# Side-chain changes in a nanobody against a Streptomyces recombinase-domain protein

The target is a Streptomyces protein containing a resolvase/invertase-type recombinase catalytic domain; the sequence shown may be one domain of it. The site combines a largely hydrophobic helical surface with a neighbouring strand and includes several glutamates.

Target sequence: MTNQELPLIYGYMRVPRSHTDEELLALERGLQRFAASEGYQYATTFQEFVPGCTGAFGALVAELTRVGGRHVVVPTIDHLALHPLLQVHMLAKLELDAGAEVFEVVES

Starting nanobody (VHH, 116 residues): QLQLVESGGGLVQAGGSMRLSCAASGTFSINLMGWHRQAPGKQRELVAKIEGSTAYYDDSVKGRFTISRDNTKNTVYLQMNSLKVEDTAVYYCAAVLIGRSYKMYWGQGTQVTVSS

Backbone model:
């Protein structure tokens, strides 16, 4: 146990081919800023590069289960899935398998 | 402190009908409600959901099940018609509470048993 008992938070984002490296960095920095501002220890980012794939999501669920993690942050909920049914499926999987909840980065 | 309370389950003959109800307690803003089911030894699977006025169904229940929501009571219903033995499961009400985060909340579950 560290002297600081901040809960871990994991980032998840989909990476469209159209994004520049600078745009990807900006999204990830947004996740990291959210973690700092909300009192989480930012663990790492899981990135999904192929549209329609969920390999990185599966790895995220496995990591959360391994460490007992309960927190995920995404840039927006659409990064889980574009289709609302798939969003619900992924939220259910996170809750049932890991007890995890998903935060969106809120920018004003 | 969100609580989901299911009712309406039980035993029914194949071909029969049953209506499940789920009431959400509290003053929370609930954007999405739905029903999942879990048969013994299987994963919990989505059956139907309603978000606003838009309903969505798993292919295995389309045409037989209808989800509806009473906007004045924070209550969701699942009308199940033409029930089959394979519909036998524990049915769970689910909700997504929109707030600081997206978290799935579950009811206690209600057993639906369809006998041949």
């Amino acid at each position: 146990m560290t002297n600081q008992e901040l809960p871990l938070i994991y980032g998840y984002m989909r990476v469209p081919r159209s994004h520049t490296d600078e745009e990807l960095l900006a999204l990830e920095r947004g996740l990291q800023r959210f973690a700092a501002s909300e009192g989480y220890q930012y663990a790492t980012t899981f990135q999904e590069f192929v549209p329609g794939c969920t390999g990185a999501f599966g790895a995220l669920v496995a990591e959360l289960t391994r460490v007992g993690g309960r927190h995920v942050v995404v840039p927006t909920i659409d990064h889980l899935a574009l289709h609302p049914l798939l969003q619900v499926h992924m939220l259910a999987k996170l809750e049932l398998d890991a007890g995890a909840e998903v935060f969106e980065v809120v920018e004003s | 402190q969100l609580q989901l309370v299911e009712s309406g389950g039980g035993l029914v003959q194949a071909g029969g009908s049953m209506r499940l109800s789920c009431a959400a307690s509290g003053t929370f803003s609930i954007n999405l409600m739905g029903w999942h089911r879990q048969a013994p030894g299987k994963q919990r699977e989505l059956v139907a959901k309603i978000e606003g006025s838009t309903a969505y169904y798993d292919d295995s229940v389309k045409g037989r099940f209808t989800i509806s929501r009473d906007n004045t009571k924070n209550t969701v219903y699942l009308q199940m018609n033409s029930l089959k033995v394979e519909d036998t499961a524990v049915y769970y009400c689910a909700a997504v509470l929109i707030g600081r985060s997206y978290k799935m909340y579950w009811g206690q579950g209600t057993q639906v048993t369809v006998s041949s």

All structures and binding effects here are computed estimates that await experimental confirmation. Numbering is sequential along each chain rather than by an antibody scheme, and residues belong to the binder unless assigned to the target.

Initially, Leu32 in CDR1, Lys49 and Tyr56 in CDR2, and framework residues Arg44, Leu46 and Trp106 face the helical surface, while CDR3 extends from there along the strand. Each round modifies the best design so far, called the reference.

## Round 1: T54R and Y56D

On a first computed pass, T54R with Y56D seems to help binding. In CDR2, Asp56 rests against target Leu85 as the tyrosine does, and neither threonine nor arginine at 54 holds a lasting contact. The contacts do not explain the gain. Both changes are carried forward.

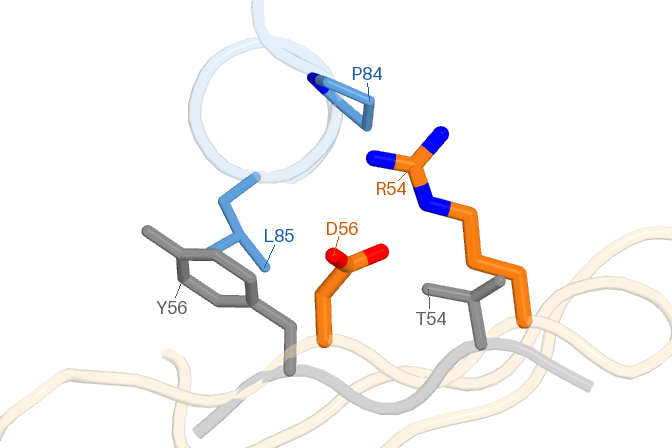
Y56D and T54R with target Pro84 and Leu85; old side chains are gray, new ones orange and target residues blue. The close-ups each come from a single predicted structure, whose polar contacts are dashed; only those that persist from model to model count as bonds in the text.

## Round 2: L32F and I98D

The prediction makes L32F with I98D a winner for binding. Phe32 retains leucine's contact with target Val88, and its larger ring may cover that hydrophobic patch better. CDR3 position 98 has no stable contact before or after, though its contribution cannot be separated. Both changes enter the reference.

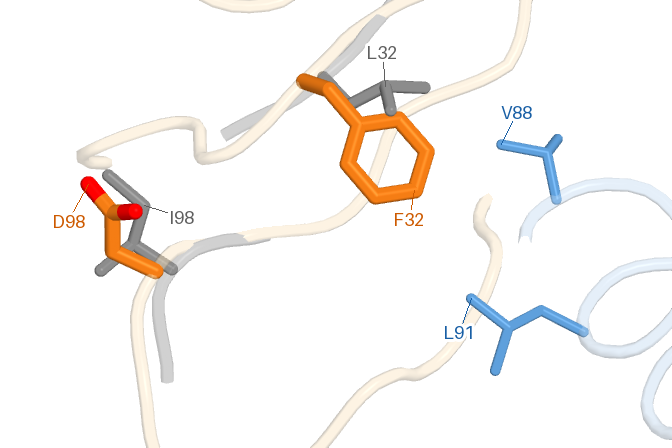
L32F and I98D with target Val88 and Leu91.

## Round 3: K103H and M104K

With K103H and M104K, predicted target engagement is greatly reduced. In the reference CDR3, Lys103 forms a salt bridge with target Glu95, and Met104 lies against target Leu91, Ala92 and Glu95. The variant cannot be placed reliably on the target, plausibly because it weakens a charge pair while bringing a charge onto a partly nonpolar surface. The reference stands.

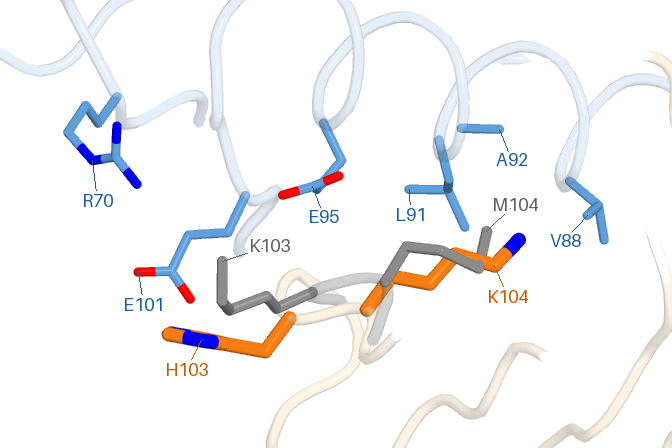
K103H and M104K overlaid on the reference pose, with target Leu91, Ala92, Glu95 and Glu101.

## Round 4: K49L and R100H

As modelled, K49L with R100H seems to hurt binding. Leu49 adds target Pro84 and Leu85 to the existing Val88 contact. In CDR3, His100 exchanges arginine's salt bridges to target Glu38 and Glu107 for a backbone hydrogen bond to target Glu104 and contact with target Val106. Ser101 and Trp106 also lose hydrogen bonds. These polar losses may outweigh the added packing, and neither change is kept.

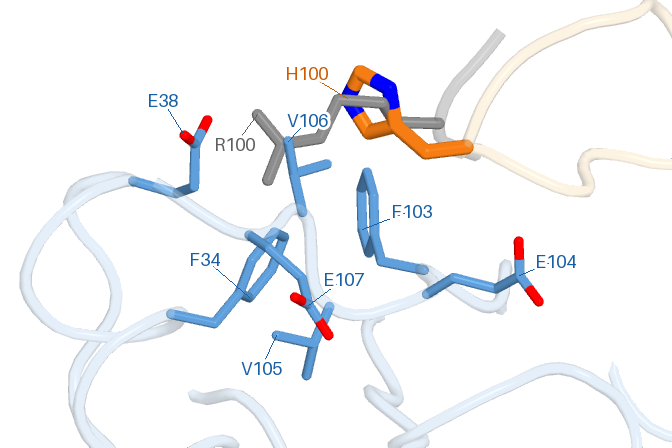
R100H with target Glu38, Glu104, Val106 and Glu107.

## Round 5: R100K and Y102H

R100K with Y102H is a predicted loser by a wide margin. Lys100 still pairs with target Glu38, but not Glu107. His102 preserves the CDR3 tyrosine's contacts with target Ile77 and Leu91 and its hydrogen bonds to target Val102 and Glu104. However, Met104 loses its contact with target Glu95, and Trp106 its hydrogen bond there, suggesting that even similar side chains can unsettle the loop. The reference is retained.

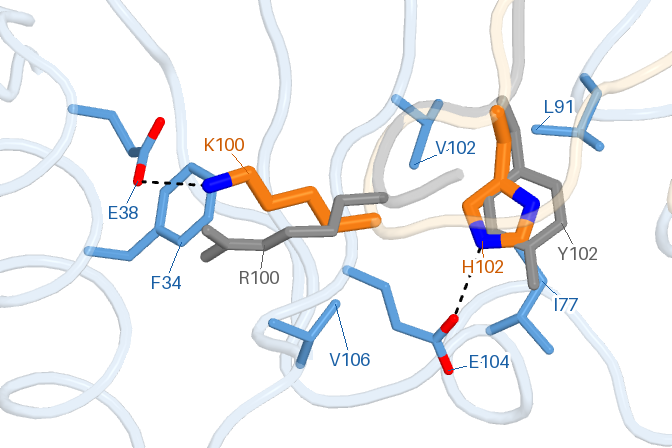
R100K and Y102H with target Glu38, Ile77, Leu91 and Glu104.

## Round 6: Y102Q and M104H

Computed engagement falls far below the reference with Y102Q and M104H. Gln102 keeps the hydrogen bonds to the strand but no longer reaches target Ile77. His104 leaves target Ala92 and hydrogen-bonds to target Glu95, which loses its bonds to Lys103 and Trp106. The new polar contacts appear to be poor compensation, and the pair is dropped.

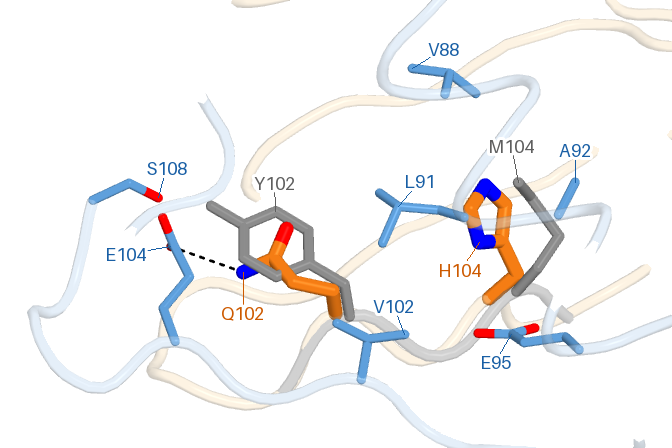
Y102Q and M104H with target Leu91, Ala92, Glu95 and Glu104.

## Round 7: Y57V and Y102D

In the calculation, Y57V with Y102D seems to hurt binding severely. Tyr57 in CDR2 only grazes target Leu85, whereas Tyr102 is extensively engaged. No dependable bound arrangement emerges for the variant, which is discarded. Aspartate would offer little to target Ile77 and Leu91 and could repel target Glu104.

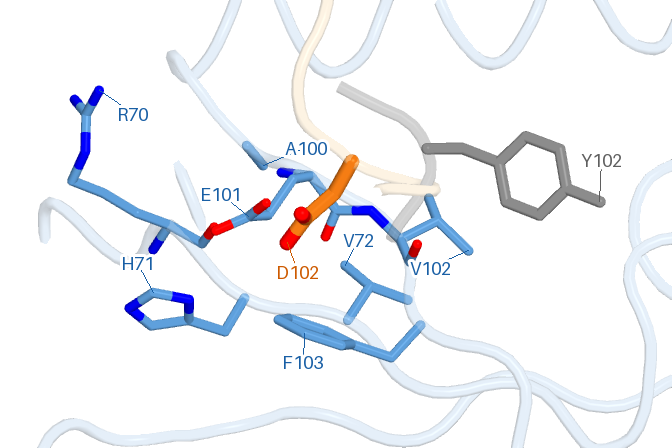
Y102D overlaid on the reference pose, with target Arg70, Glu101, Val102 and Phe103.

## Round 8: F32L and D56Y

F32L with D56Y comes out a heavy loser for predicted binding and is not kept. Leu32 now merely brushes target Val88, although Tyr56 and Lys49 gain contact with target Pro84. Because this reversion leaves Arg54 and Asp98 in place, it suggests that Phe32, Asp56 or both contribute to the earlier gains.

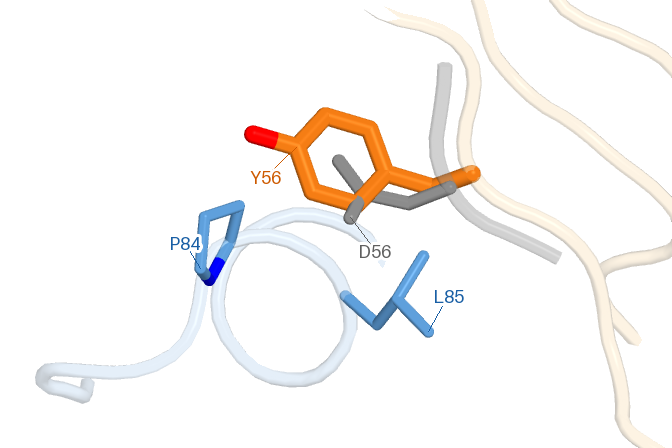
D56Y with target Pro84 and Leu85.

## Round 9: K49V and S101Y

K49V with S101Y reduces modelled engagement relative to the reference. Val49 adds contact with target Leu85, and in CDR3 Tyr101 reproduces serine's contacts with target Glu101 and Phe103. Yet the salt bridges from Arg100 to target Glu38 and from Lys103 to target Glu95 disappear, which may account for the decline. The reference stands.

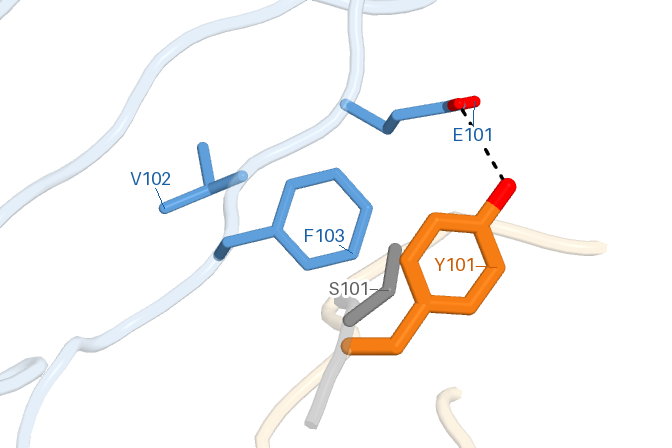
S101Y with target Glu101, Val102 and Phe103.

## Round 10: R54G and Y102R

R54G with Y102R seems to do great harm to predicted binding. Gly54 gives up only a glancing touch on target Pro84. Arg102 makes a salt bridge with target Glu104 but loses target Ile77, so a complementary charge apparently cannot replace the aromatic ring's fit. Neither change is adopted.

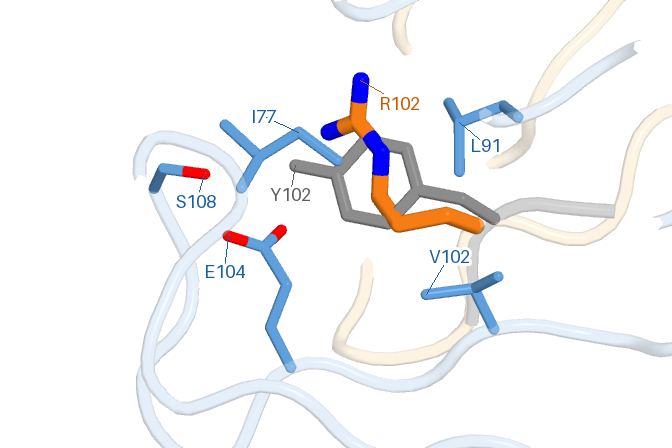
Y102R with target Ile77, Leu91, Val102 and Glu104.

## Round 11: F28S and L97P

F28S with L97P can be called a winner for predicted binding. Neither CDR1 position 28 nor CDR3 position 97 touches the target consistently, before or after, and Met104 loses contact with target Leu91, so contacts do not explain the result. Proline might restrict CDR3 to a suitable shape, but that is conjecture. Both changes join the reference.

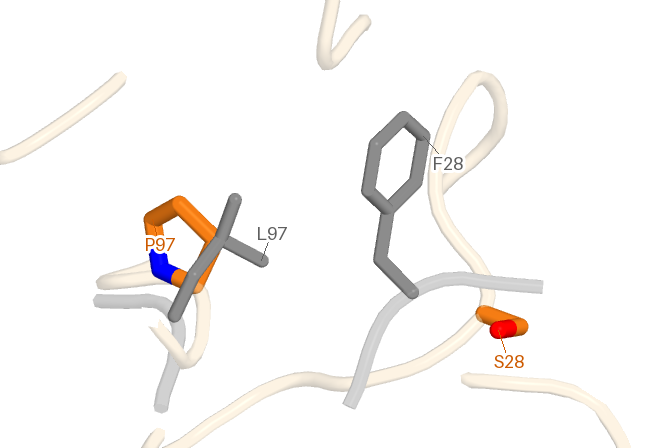
F28S and L97P, with no target residue near enough to draw.

## Round 12: F32M and R100M

With F32M and R100M, expected engagement is reduced. Phe32 now spans target Val88 and Leu91, whereas Met32 reaches only the former. Uncharged Met100 forfeits the salt bridge to target Glu38 and only skims the nearby surface. Either loss could be responsible, and the reference is unchanged.

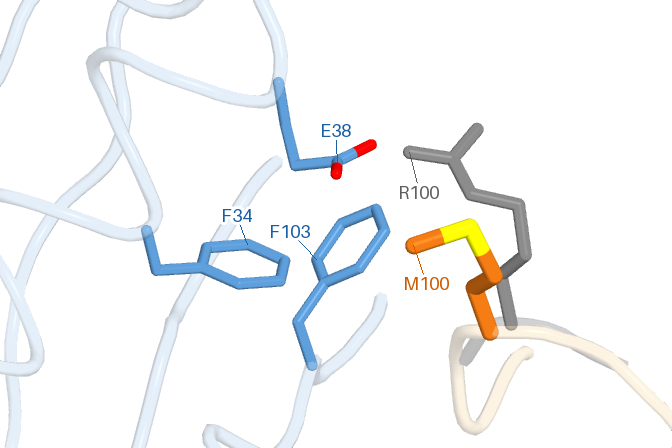
R100M with target Phe34, Glu38 and Phe103.

## Round 13: R100G and Y102L

By computation, R100G with Y102L seems to hurt binding badly. Gly100 bonds to the backbone of target Glu104 but cannot pair with target Glu38. Leu102 retains the hydrophobic contacts but lacks tyrosine's hydrogen bond to target Glu104, and Trp106 loses its bond to target Glu95. Extra packing elsewhere apparently does not offset these losses, and the variant is set aside.

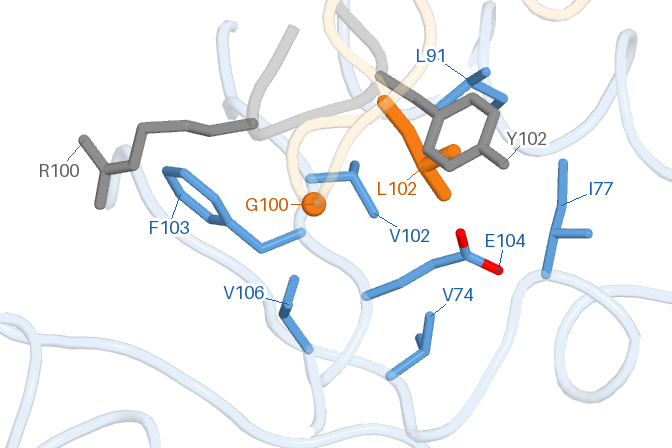
R100G and Y102L with target Ile77, Leu91, Val102 and Glu104.

## Round 14: S101I and Y102I

S101I with Y102I is a loser for modelled binding, by a large margin. Packing and the backbone pairing with target Val102 persist, but the hydrogen bonds to target Glu101 and Glu104 vanish along with the hydroxyl groups. This acidic strand appears to prefer side chains that donate hydrogen bonds. Neither change is kept.

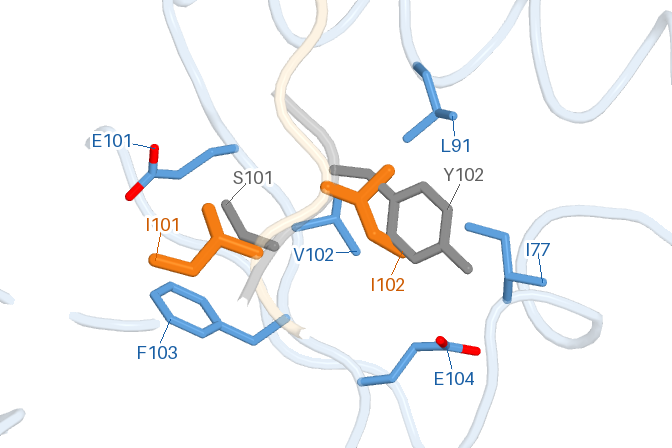
S101I and Y102I with target Ile77, Glu101, Phe103 and Glu104.

## Round 15: K49Y and Y57I

Predicted engagement drops sharply with K49Y and Y57I. Tyr49 meets target Val88 as lysine does, Ile57 loses a faint contact with target Leu85, and Ser101 no longer rests against target Glu101. These modest shifts do not explain so large an effect. The reference stands.

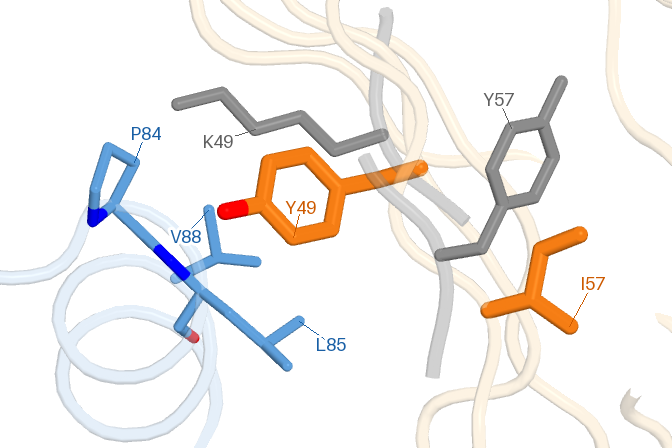
K49Y and Y57I with target Pro84, Leu85 and Val88.

## Round 16: S101M and Y102M

S101M with Y102M seems to weaken computed binding greatly. Met101 still lies against target Glu101 and Phe103, and Met102 against target Ile77 and Leu91, but the side-chain hydrogen bonds to target Glu101 and Glu104 are lost. Flexible nonpolar side chains appear to share the shortcoming of the branched ones, and the pair is discarded.

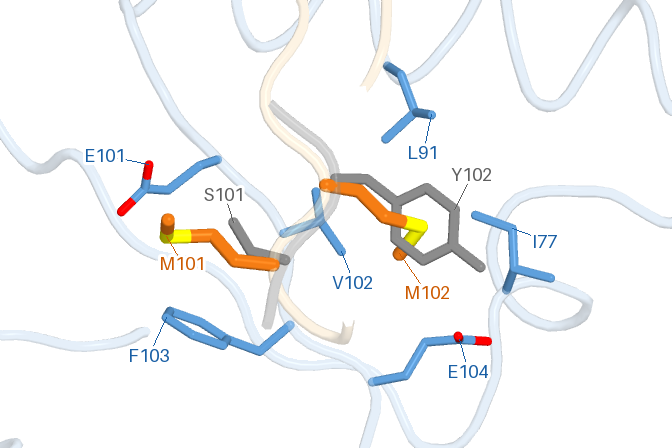
S101M and Y102M with target Ile77, Leu91, Glu101 and Glu104.

## The final design and the target's preferences

The best design is that of round 11, carrying F28S, L32F, T54R, Y56D, L97P and I98D. It is predicted to bind far better than the start, with a confidently modelled interface.

Final sequence: QLQLVESGGGLVQAGGSMRLSCAASGTSSINFMGWHRQAPGKQRELVAKIEGSRADYDDSVKGRFTISRDNTKNTVYLQMNSLKVEDTAVYYCAAVPDGRSYKMYWGQGTQVTVSS

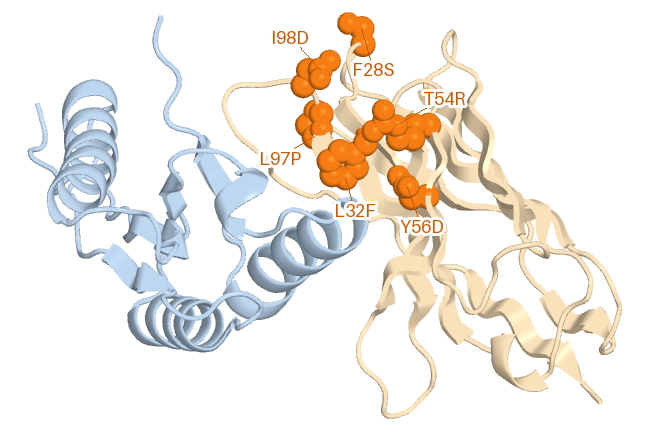
The final complex, with the target pale blue, the binder pale orange and side chains that differ from the start as orange spheres.

The predictions favor a CDR3 that pairs with the target strand and satisfies the surrounding glutamates. Tyr102 combines a backbone bond to target Val102, a ring against target Ile77 and Leu91, and a hydrogen bond to target Glu104. Every variant replacing it fares far worse, although each carries a second change, so single-position preferences remain inferences. Around it, the favored residues are arginine at 100 for target Glu38, a small hydrogen-bonding serine at 101 for target Glu101, lysine at 103 for target Glu95, and nonpolar methionine at 104 against target Ala92.

On the helical surface, the predictions favor aromatic Phe32 over target Val88 and Leu91, with Lys49, Asp56 and Tyr57 in CDR2. Framework Arg44, Leu46 and Trp106 complete the interface but are never varied. The predictions argue against trading CDR3 salt bridges or hydroxyl groups for nonpolar contact, placing polar residues at 104, or replacing Lys49 with a hydrophobic side chain.